User: What catches my eye on this target, the WYL domain-containing protein from an unclassified Campylobacter, is a tryptophan on a strand in the middle of the binding site. The binder is a nanobody, and I want to know which mutations help it. Here are the two chains, each numbered straight through from its first residue.
Target: MCSAIKNHYILNFTYAEKPRTANPYAFIFRLGVWYVLCDEKGVLKTFTFEKISNLDVLEQTFSPENEKLAQIKENKNHWFSSAPVEAILRLSITATAYLNHKQFFIKQKITKKDEKFAYLSVTAAFEDEILNFAKLYLPYVKIIEPANLQSKFEKILQDYLEKSANATNTDGKIS
Starting nanobody: DVQLQASGGGSVQAGGSLRLSCVASQNILFFLAMGWYRQVPGSQRERVALISFNSTKYAGSVEGRFTISRDNAKNSIYLQMNNLKPEDSAVYYCRAINLYSYWGQGTQVTVSS
What does the binder do with that tryptophan?

Reply: It is the target's Trp34, and the binder's Phe30, in CDR1, packs against it. Nearby, the binder's Leu32 sits among the target's Leu11, Phe27, Phe49 and Leu55, while Leu99 in CDR3 lies along Pro24 to Phe27. There is a charged side too: the binder's Arg47 forms a salt bridge with the target's Asp56. Every structure here is modelled, and every verdict on binding is computed from such a model, not measured; whether any of these designs really binds is unknown.

User: Take that starting design as the reference. In CDR3, put proline in place of Arg95, which only grazes the target's Tyr9, and arginine in place of Tyr102, which packs on the target's Ala4. Positive, negative or null for affinity?

Reply: Negative, most likely, and by a large margin. The model no longer places the binder with confidence, so there are no new contacts to read. Proline removes a positive charge and arginine replaces an aromatic ring; either could be the cause, and the pair can't be split. The reference stays as it was.

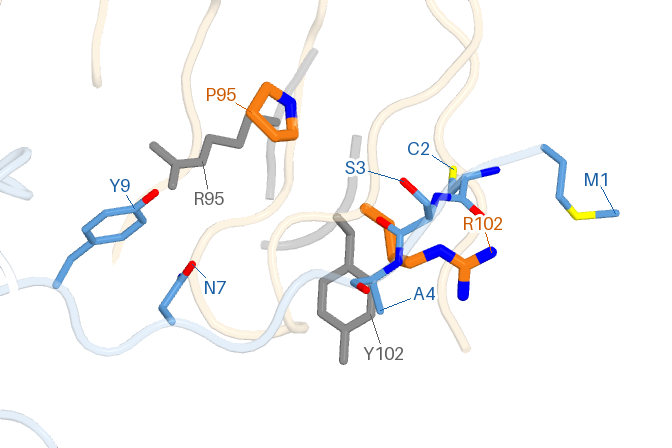
Close-up of proline in place of Arg95 and arginine in place of Tyr102, laid onto the earlier pose, with the old side chains gray, the new ones orange and the target's residues, including Ala4 and Tyr9, blue. Dashes in these pictures mark polar contacts in a single prediction; only those that persist from model to model count as bonds in the text.

User: Now three mutations at once: serine in place of Phe30, which packs on Trp34; glycine in place of Ser52, which packs on the target's Leu55; and glycine in place of Tyr100, which packs on the target's Lys6. Is the binder weaker or stronger?

Reply: Stronger, by prediction, so all three carry forward into a new reference. Ser30 still packs on Trp34, while Gly52 and Gly100 make only glancing contact with Leu55 and Tyr9. Elsewhere, the binder's Arg47 gains a hydrogen bond to the backbone of Val57, and Leu99 now packs on His8 and pairs backbone to backbone with Tyr9. Some contacts go: Ser55's hydrogen bond to the backbone of the target's Asn54, Ser101's backbone pairing with Ile5, and Tyr102's packing on Ala4. Perhaps the smaller side chains let CDR3 settle differently, but the credit can't be divided among them.

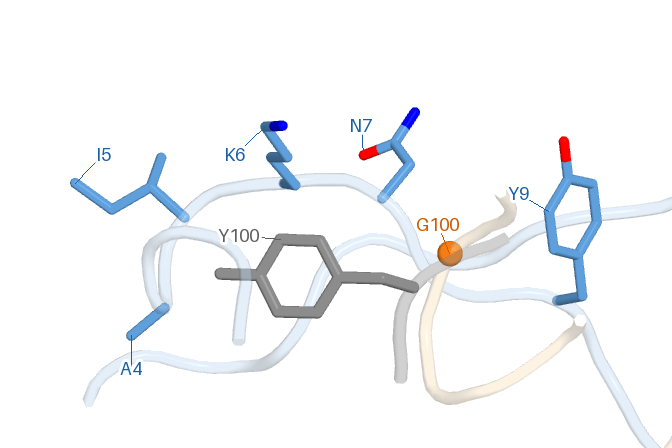
Close-up of glycine in place of Tyr100, with the target's Lys6 and Tyr9 among the residues drawn.

User: Next, leucine in place of Ala33 in CDR1. The alanine lightly brushes the target's Leu55 and Val57. Does the mutation leave binding intact?

Reply: No, it is predicted to impair binding badly, and the reference is unchanged. No dependable placement of the binder comes out of the model. Leucine is much bulkier than alanine, so the likeliest reason is a lack of room.

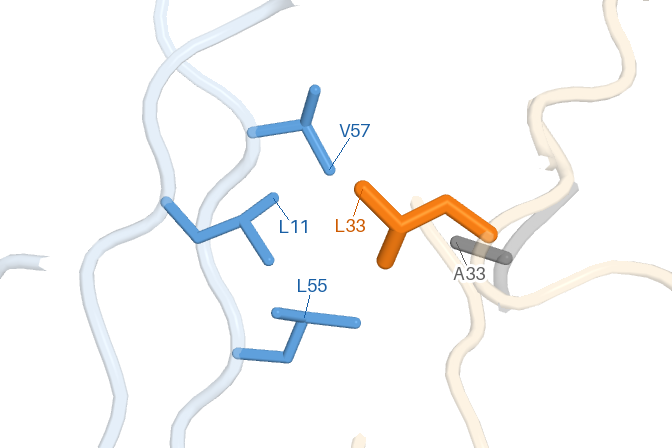
Close-up of leucine in place of Ala33, laid onto the earlier pose, with the target's Leu11, Leu55 and Val57.

User: In CDR3, Asn98 packs on the target's Phe27. True or false: aspartate in place of Asn98 makes this a weaker binder of the target?

Reply: True, it is expected to become far weaker, and asparagine stays. The model can't settle on a way for this design to sit. Aspartate is nearly the same size but lacks asparagine's amide group, so that group may matter here. The packing on Phe27 doesn't show why.

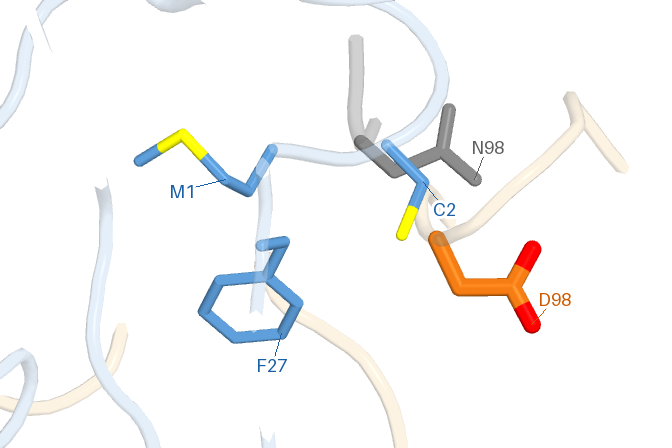
Close-up of aspartate in place of Asn98, with the target's Met1, Cys2 and Phe27.

User: Lys57, in CDR2, packs on the target's Leu55 and Asp56. If you tried isoleucine in place of Lys57, what outcome for binding would you anticipate?

Reply: A steep decline, by prediction, so Lys57 is kept. The bound arrangement is lost from the model. Isoleucine could still offer a greasy surface to Leu55, but it has no positive charge to set beside the acidic Asp56, which is the likely reason.

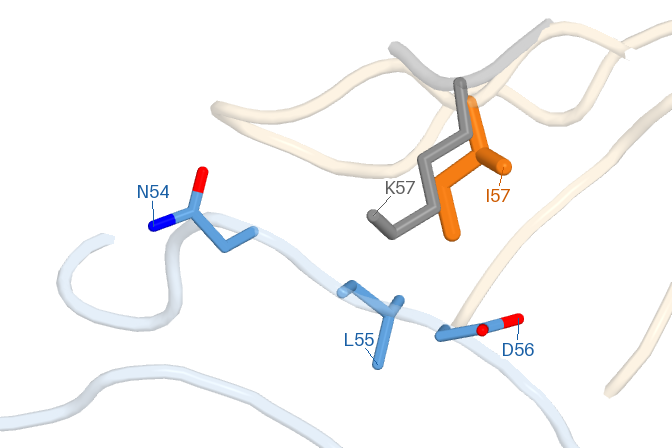
Close-up of isoleucine in place of Lys57, laid onto the earlier pose, with the target's Asn54, Leu55 and Asp56.

User: Another triple: glycine in place of Ser30, which packs on Trp34; glycine in place of Arg95, which in the reference hydrogen-bonds to Tyr9; and isoleucine in place of Gly100, which just brushes Tyr9. Is this design an improvement over the reference?

Reply: No, it's predicted to be a long step backward, and none of the three is kept. Again the model gives no trustworthy arrangement. Glycine has no side chain with which to replace arginine's hydrogen bond, which may be part of the reason, but the three mutations can't be told apart here.

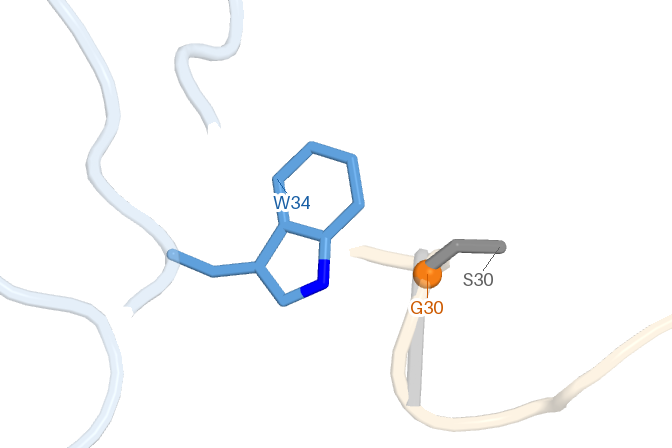
Close-up of glycine in place of Ser30, laid onto the earlier pose, with the target's Trp34.

User: Then a single mutation at that position: phenylalanine in place of Ser30, which packs on Trp34. How do you rate it for affinity?

Reply: Negative, most likely, though this is a plain loss, not a collapse. Ser30 stays in the reference. Phe30 does pack on Trp34, as serine did, but Leu99 loses its packing on His8 and its backbone pairing moves from Tyr9 to His8. The larger ring may be nudging the neighboring loop out of its better position.

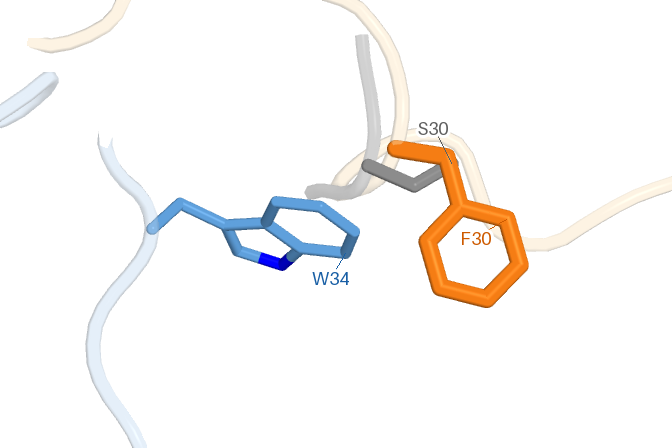
Close-up of phenylalanine in place of Ser30, with the target's Trp34.

User: Back to Asn98 and its packing on Phe27. With leucine in place of Asn98, is the binder weaker or stronger?

Reply: Weaker, and by a lot, according to the prediction; asparagine remains. The model is again unsure where the binder goes. Leucine should be able to pack on a phenylalanine, so greasy contact alone doesn't seem to be what this position needs. Like aspartate, leucine lacks the amide, though the contacts don't prove that is the cause.

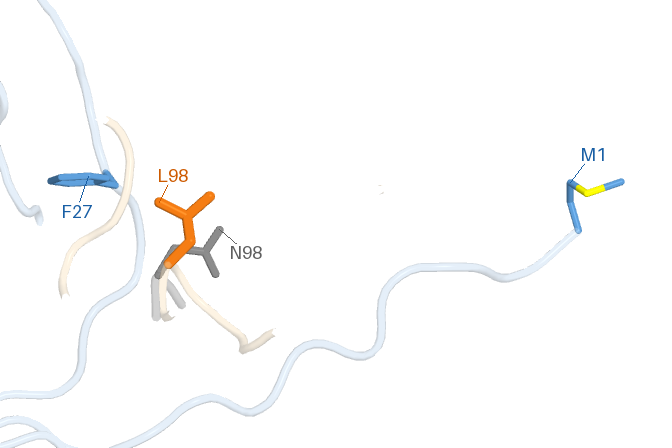
Close-up of leucine in place of Asn98, with the target's Met1 and Phe27.

User: Three more together: phenylalanine in place of Leu29, which skims the target's Trp34 and Phe49; isoleucine in place of Lys57, which packs on Leu55 and Asp56; and leucine in place of Ile97, which packs on the target's Val57. Does that leave binding intact?

Reply: No, it is predicted to impair binding severely, so the reference holds. There is no reliable pose to inspect. Isoleucine at 57 was just as damaging alone in this same reference, so the lost positive charge is probably enough to explain the result. The other two mutations remain unjudged.

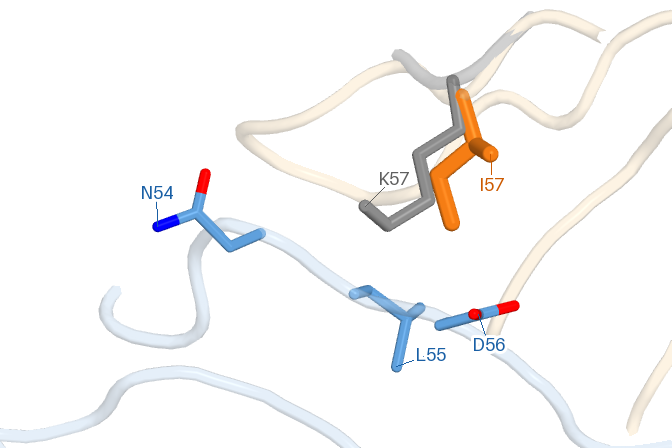
Close-up of isoleucine in place of Lys57, laid onto the earlier pose, with the target's Asn54, Leu55 and Asp56.

User: Leu32 packs on the target's Leu11, Phe27, Phe49 and Leu55. True or false: methionine in place of Leu32 makes the binder weaker?

Reply: True, it is modelled as much weaker, and leucine stays. The binder's position can't be pinned down. Methionine is greasy too, but longer and more flexible, so it may fit poorly among those side chains.

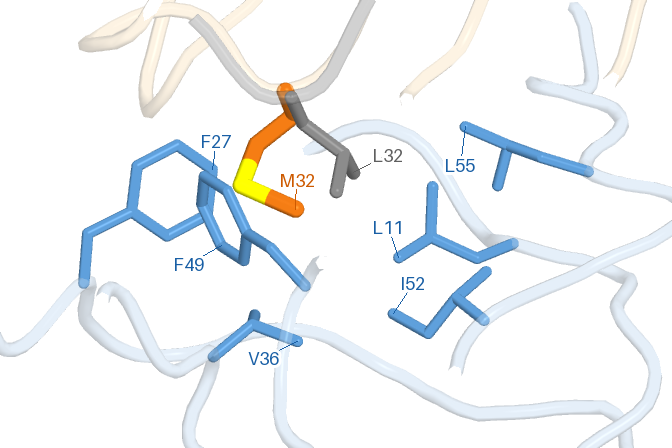
Close-up of methionine in place of Leu32, laid onto the earlier pose, with target residues including Leu11, Phe27, Phe49 and Leu55.

User: Now a pair: phenylalanine in place of Leu29, which skims Trp34 and Phe49, and lysine in place of Thr56, which has no steady contact with the target. What outcome for binding would you anticipate?

Reply: An improvement, by prediction, and both mutations join the reference. The backbone of Phe29 now hydrogen-bonds to Trp34, while Lys56 still has no steady contact. Leu32 gains packing on Val36 but gives up Leu11 and Leu55, and Leu99 leaves Phe27. The larger aromatic side chain may favor this loop position, but the pair alone doesn't show which mutation helps.

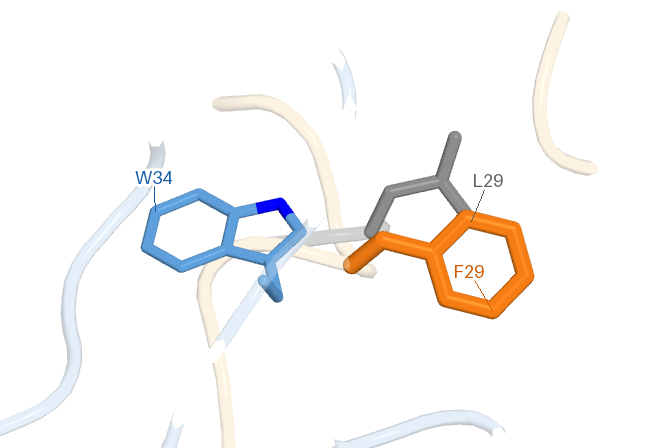
Close-up of phenylalanine in place of Leu29, with the target's Trp34.

User: In this new reference, Leu32 packs on Phe27, Val36 and Phe49. Is isoleucine in place of Leu32 an improvement?

Reply: No, it's predicted to be on par, so leucine is kept. Ile32 packs on the same three residues, and Leu99 regains Phe27. Isoleucine matches leucine in size and greasiness, which probably explains the small effect.

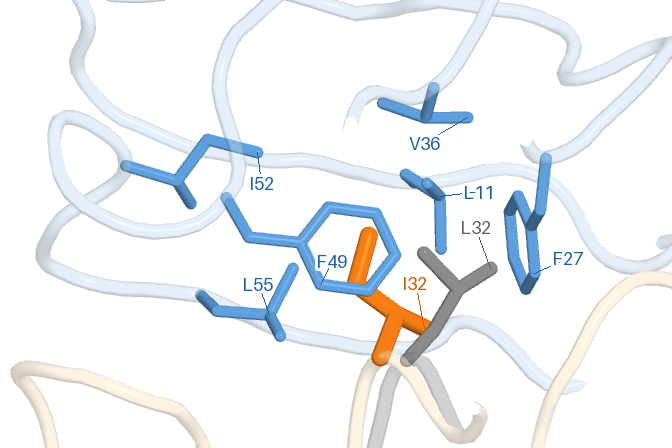
Close-up of isoleucine in place of Leu32, with target residues including Phe27, Val36 and Phe49.

User: Let me isolate one half of that earlier pair: leucine in place of Phe29, whose backbone hydrogen-bonds to Trp34, with Lys56 left alone. Positive, negative or null?

Reply: Negative, most likely, a plain loss, so Phe29 stays. Leu29 only skims Trp34 and Phe49, and Leu99 loses its backbone pairing with Tyr9. Leu32 swaps Val36 for Leu11 and Leu55, and Leu99 packs on Phe27 again. So Phe29 does appear to help in this setting, perhaps because its bulk favors the better loop position. What Lys56 adds is still untested.

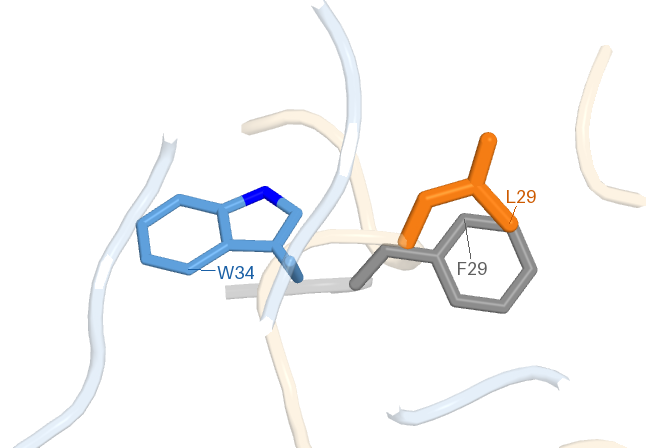
Close-up of leucine in place of Phe29, with the target's Trp34.

User: In the current reference, Arg95 forms a salt bridge with the target's Glu59. With valine in place of Arg95, is the binder weaker or stronger?

Reply: Much weaker, by prediction, and arginine stays. The model loses its grip on the complex. Valine has no charge to pair with Glu59, which is the likely reason, and this time no other mutation blurs the reading.

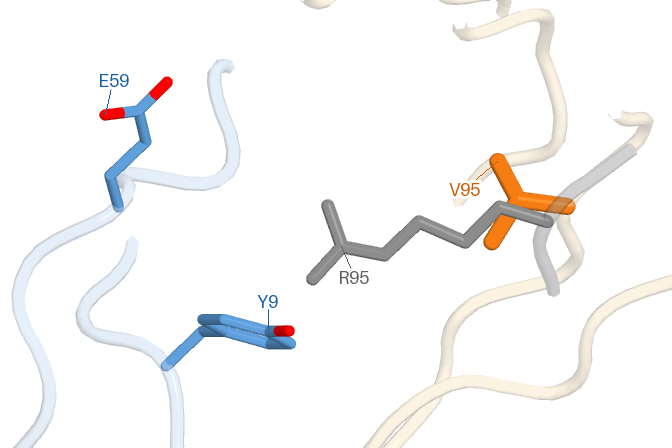
Close-up of valine in place of Arg95, with the target's Tyr9 and Glu59.

User: Three at once again: leucine in place of Phe29, with its backbone hydrogen bond to Trp34; isoleucine in place of Phe31, which lightly touches Phe27 and Phe49; and glycine in place of Arg95, with its salt bridge to Glu59. Does binding survive?

Reply: No, the prediction is a heavy loss, and the reference doesn't move. No convincing complex forms in the model. Losing the charge opposite Glu59 is the likeliest cause, since leucine at 29 alone cost much less. The part played by Ile31 can't be separated.

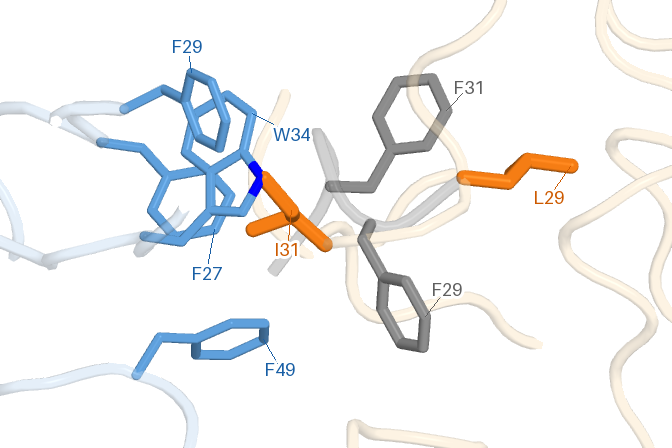
Close-up of isoleucine in place of Phe31 and leucine in place of Phe29, laid onto the earlier pose, with target residues including Phe27, Trp34 and Phe49.

User: The binder's Ser55, in CDR2, hydrogen-bonds through its side chain to the backbone of the target's Leu55. True or false: isoleucine in place of Ser55 makes a weaker binder?

Reply: True, it is predicted to become far weaker, so serine is retained. The model finds no firm placement. Isoleucine's side chain can't hydrogen-bond and is bulkier, and either could be to blame.

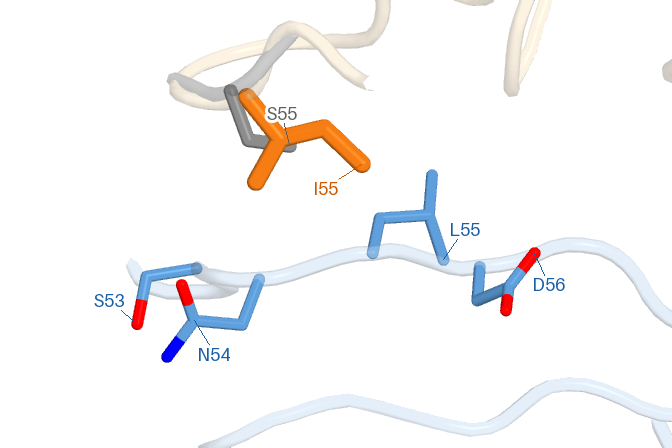
Close-up of isoleucine in place of Ser55, laid onto the earlier pose, with the target's Ser53, Asn54, Leu55 and Asp56.

User: Two positions earlier, Phe53 packs on the target's Phe49 and Glu50. If you tried glycine in place of Phe53, what would you anticipate?

Reply: An improvement, by prediction, and Gly53 enters the reference. It only grazes Phe49, but the binder's Ser55 now also hydrogen-bonds to the backbone of the target's Asn54 and packs on Leu55. There are costs: Phe29's backbone bond to Trp34, the binder's Asn54 bond to the backbone of Glu50, and Lys57's packing on Leu55. Removing the bulky ring may let Ser55 sit closer.

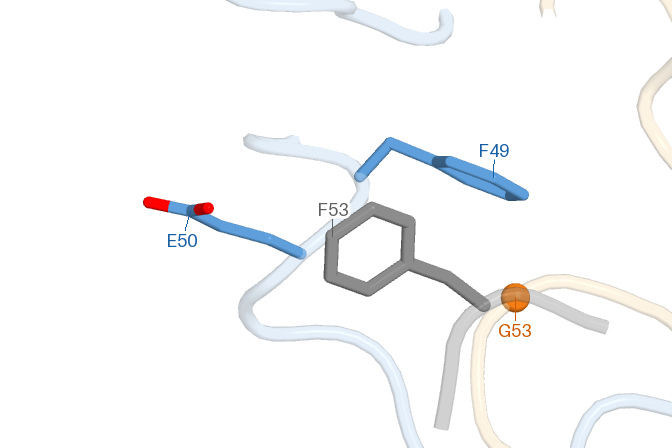
Close-up of glycine in place of Phe53, with the target's Phe49 and Glu50.

User: Now leucine in place of Phe29, which in this reference merely skims Phe27 and Trp34, together with phenylalanine in place of Ser30, which packs on Trp34. Is that an improvement?

Reply: No, it's predicted to be on par, so the reference keeps Phe29 and Ser30. Leu29 skims the same two residues, and Phe30 packs on Trp34. Each mutation cost binding alone in an earlier reference. Here the smaller residue at 29 may make room for the larger one at 30, though the contacts don't settle it.

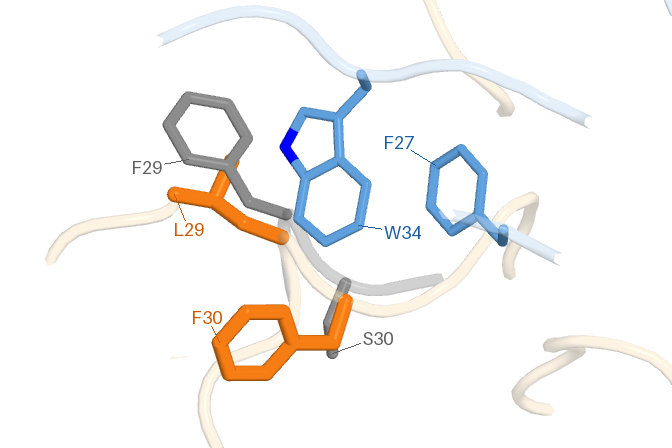
Close-up of phenylalanine in place of Ser30 and leucine in place of Phe29, with the target's Phe27 and Trp34.

User: So which design comes out best overall?

Reply: The one that gained Gly53. Against the start it carries Phe29, Ser30, Gly52, Gly53, Lys56 and Gly100, and it is predicted to bind far better, with moderate confidence in the modelled interface.
Best design: DVQLQASGGGSVQAGGSLRLSCVASQNIFSFLAMGWYRQVPGSQRERVALIGGNSKKYAGSVEGRFTISRDNAKNSIYLQMNNLKPEDSAVYYCRAINLGSYWGQGTQVTVSS

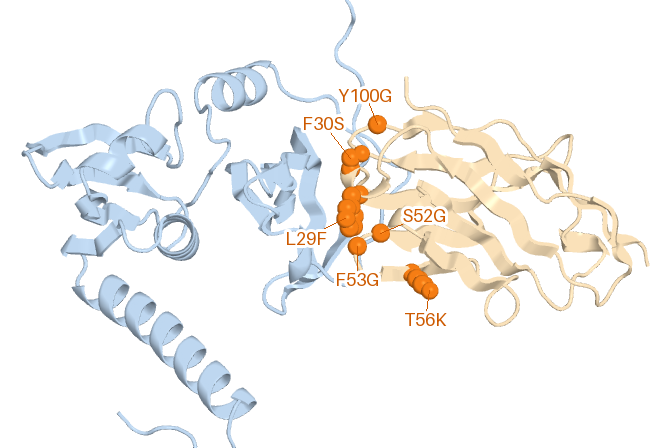
The whole final complex, with the target pale blue, the binder pale orange and the side chains that differ from the start shown as orange spheres.

User: What, then, does this target want from a binder?

Reply: The predictions favor positive charge facing its acidic loop. Arg95 pairs with Glu59, and every design that lost it fell sharply, including the one where nothing else changed. Lys57 sits by Asp56, and isoleucine fails there. Arg47 also bridges Asp56, though no mutation tests it.

For the greasy patch of Phe27, Val36 and Phe49, position 32 favors leucine or isoleucine, not methionine. Leu99 lies along His8 and Pro24 to Ala26, also untested. Beside Trp34, residues 29 and 30 are best chosen together: Phe29 with Ser30 does well, and Leu29 with Phe30 matches it in the final setting.

Elsewhere, small or polar residues do better. Position 33 favors alanine over leucine, 53 glycine over phenylalanine, and 55 a serine that can hydrogen-bond to the target's backbone. Asn98 is best left alone, since neither a charged nor a greasy replacement works, for reasons the contacts leave open. Glycines at 52 and 100 arrived with Ser30, so their separate worth is unknown, as is that of Lys56.

What to avoid, then, is giving up the positive charges at 95 and 57, adding bulk at 33 or 53, or putting a greasy side chain at 55.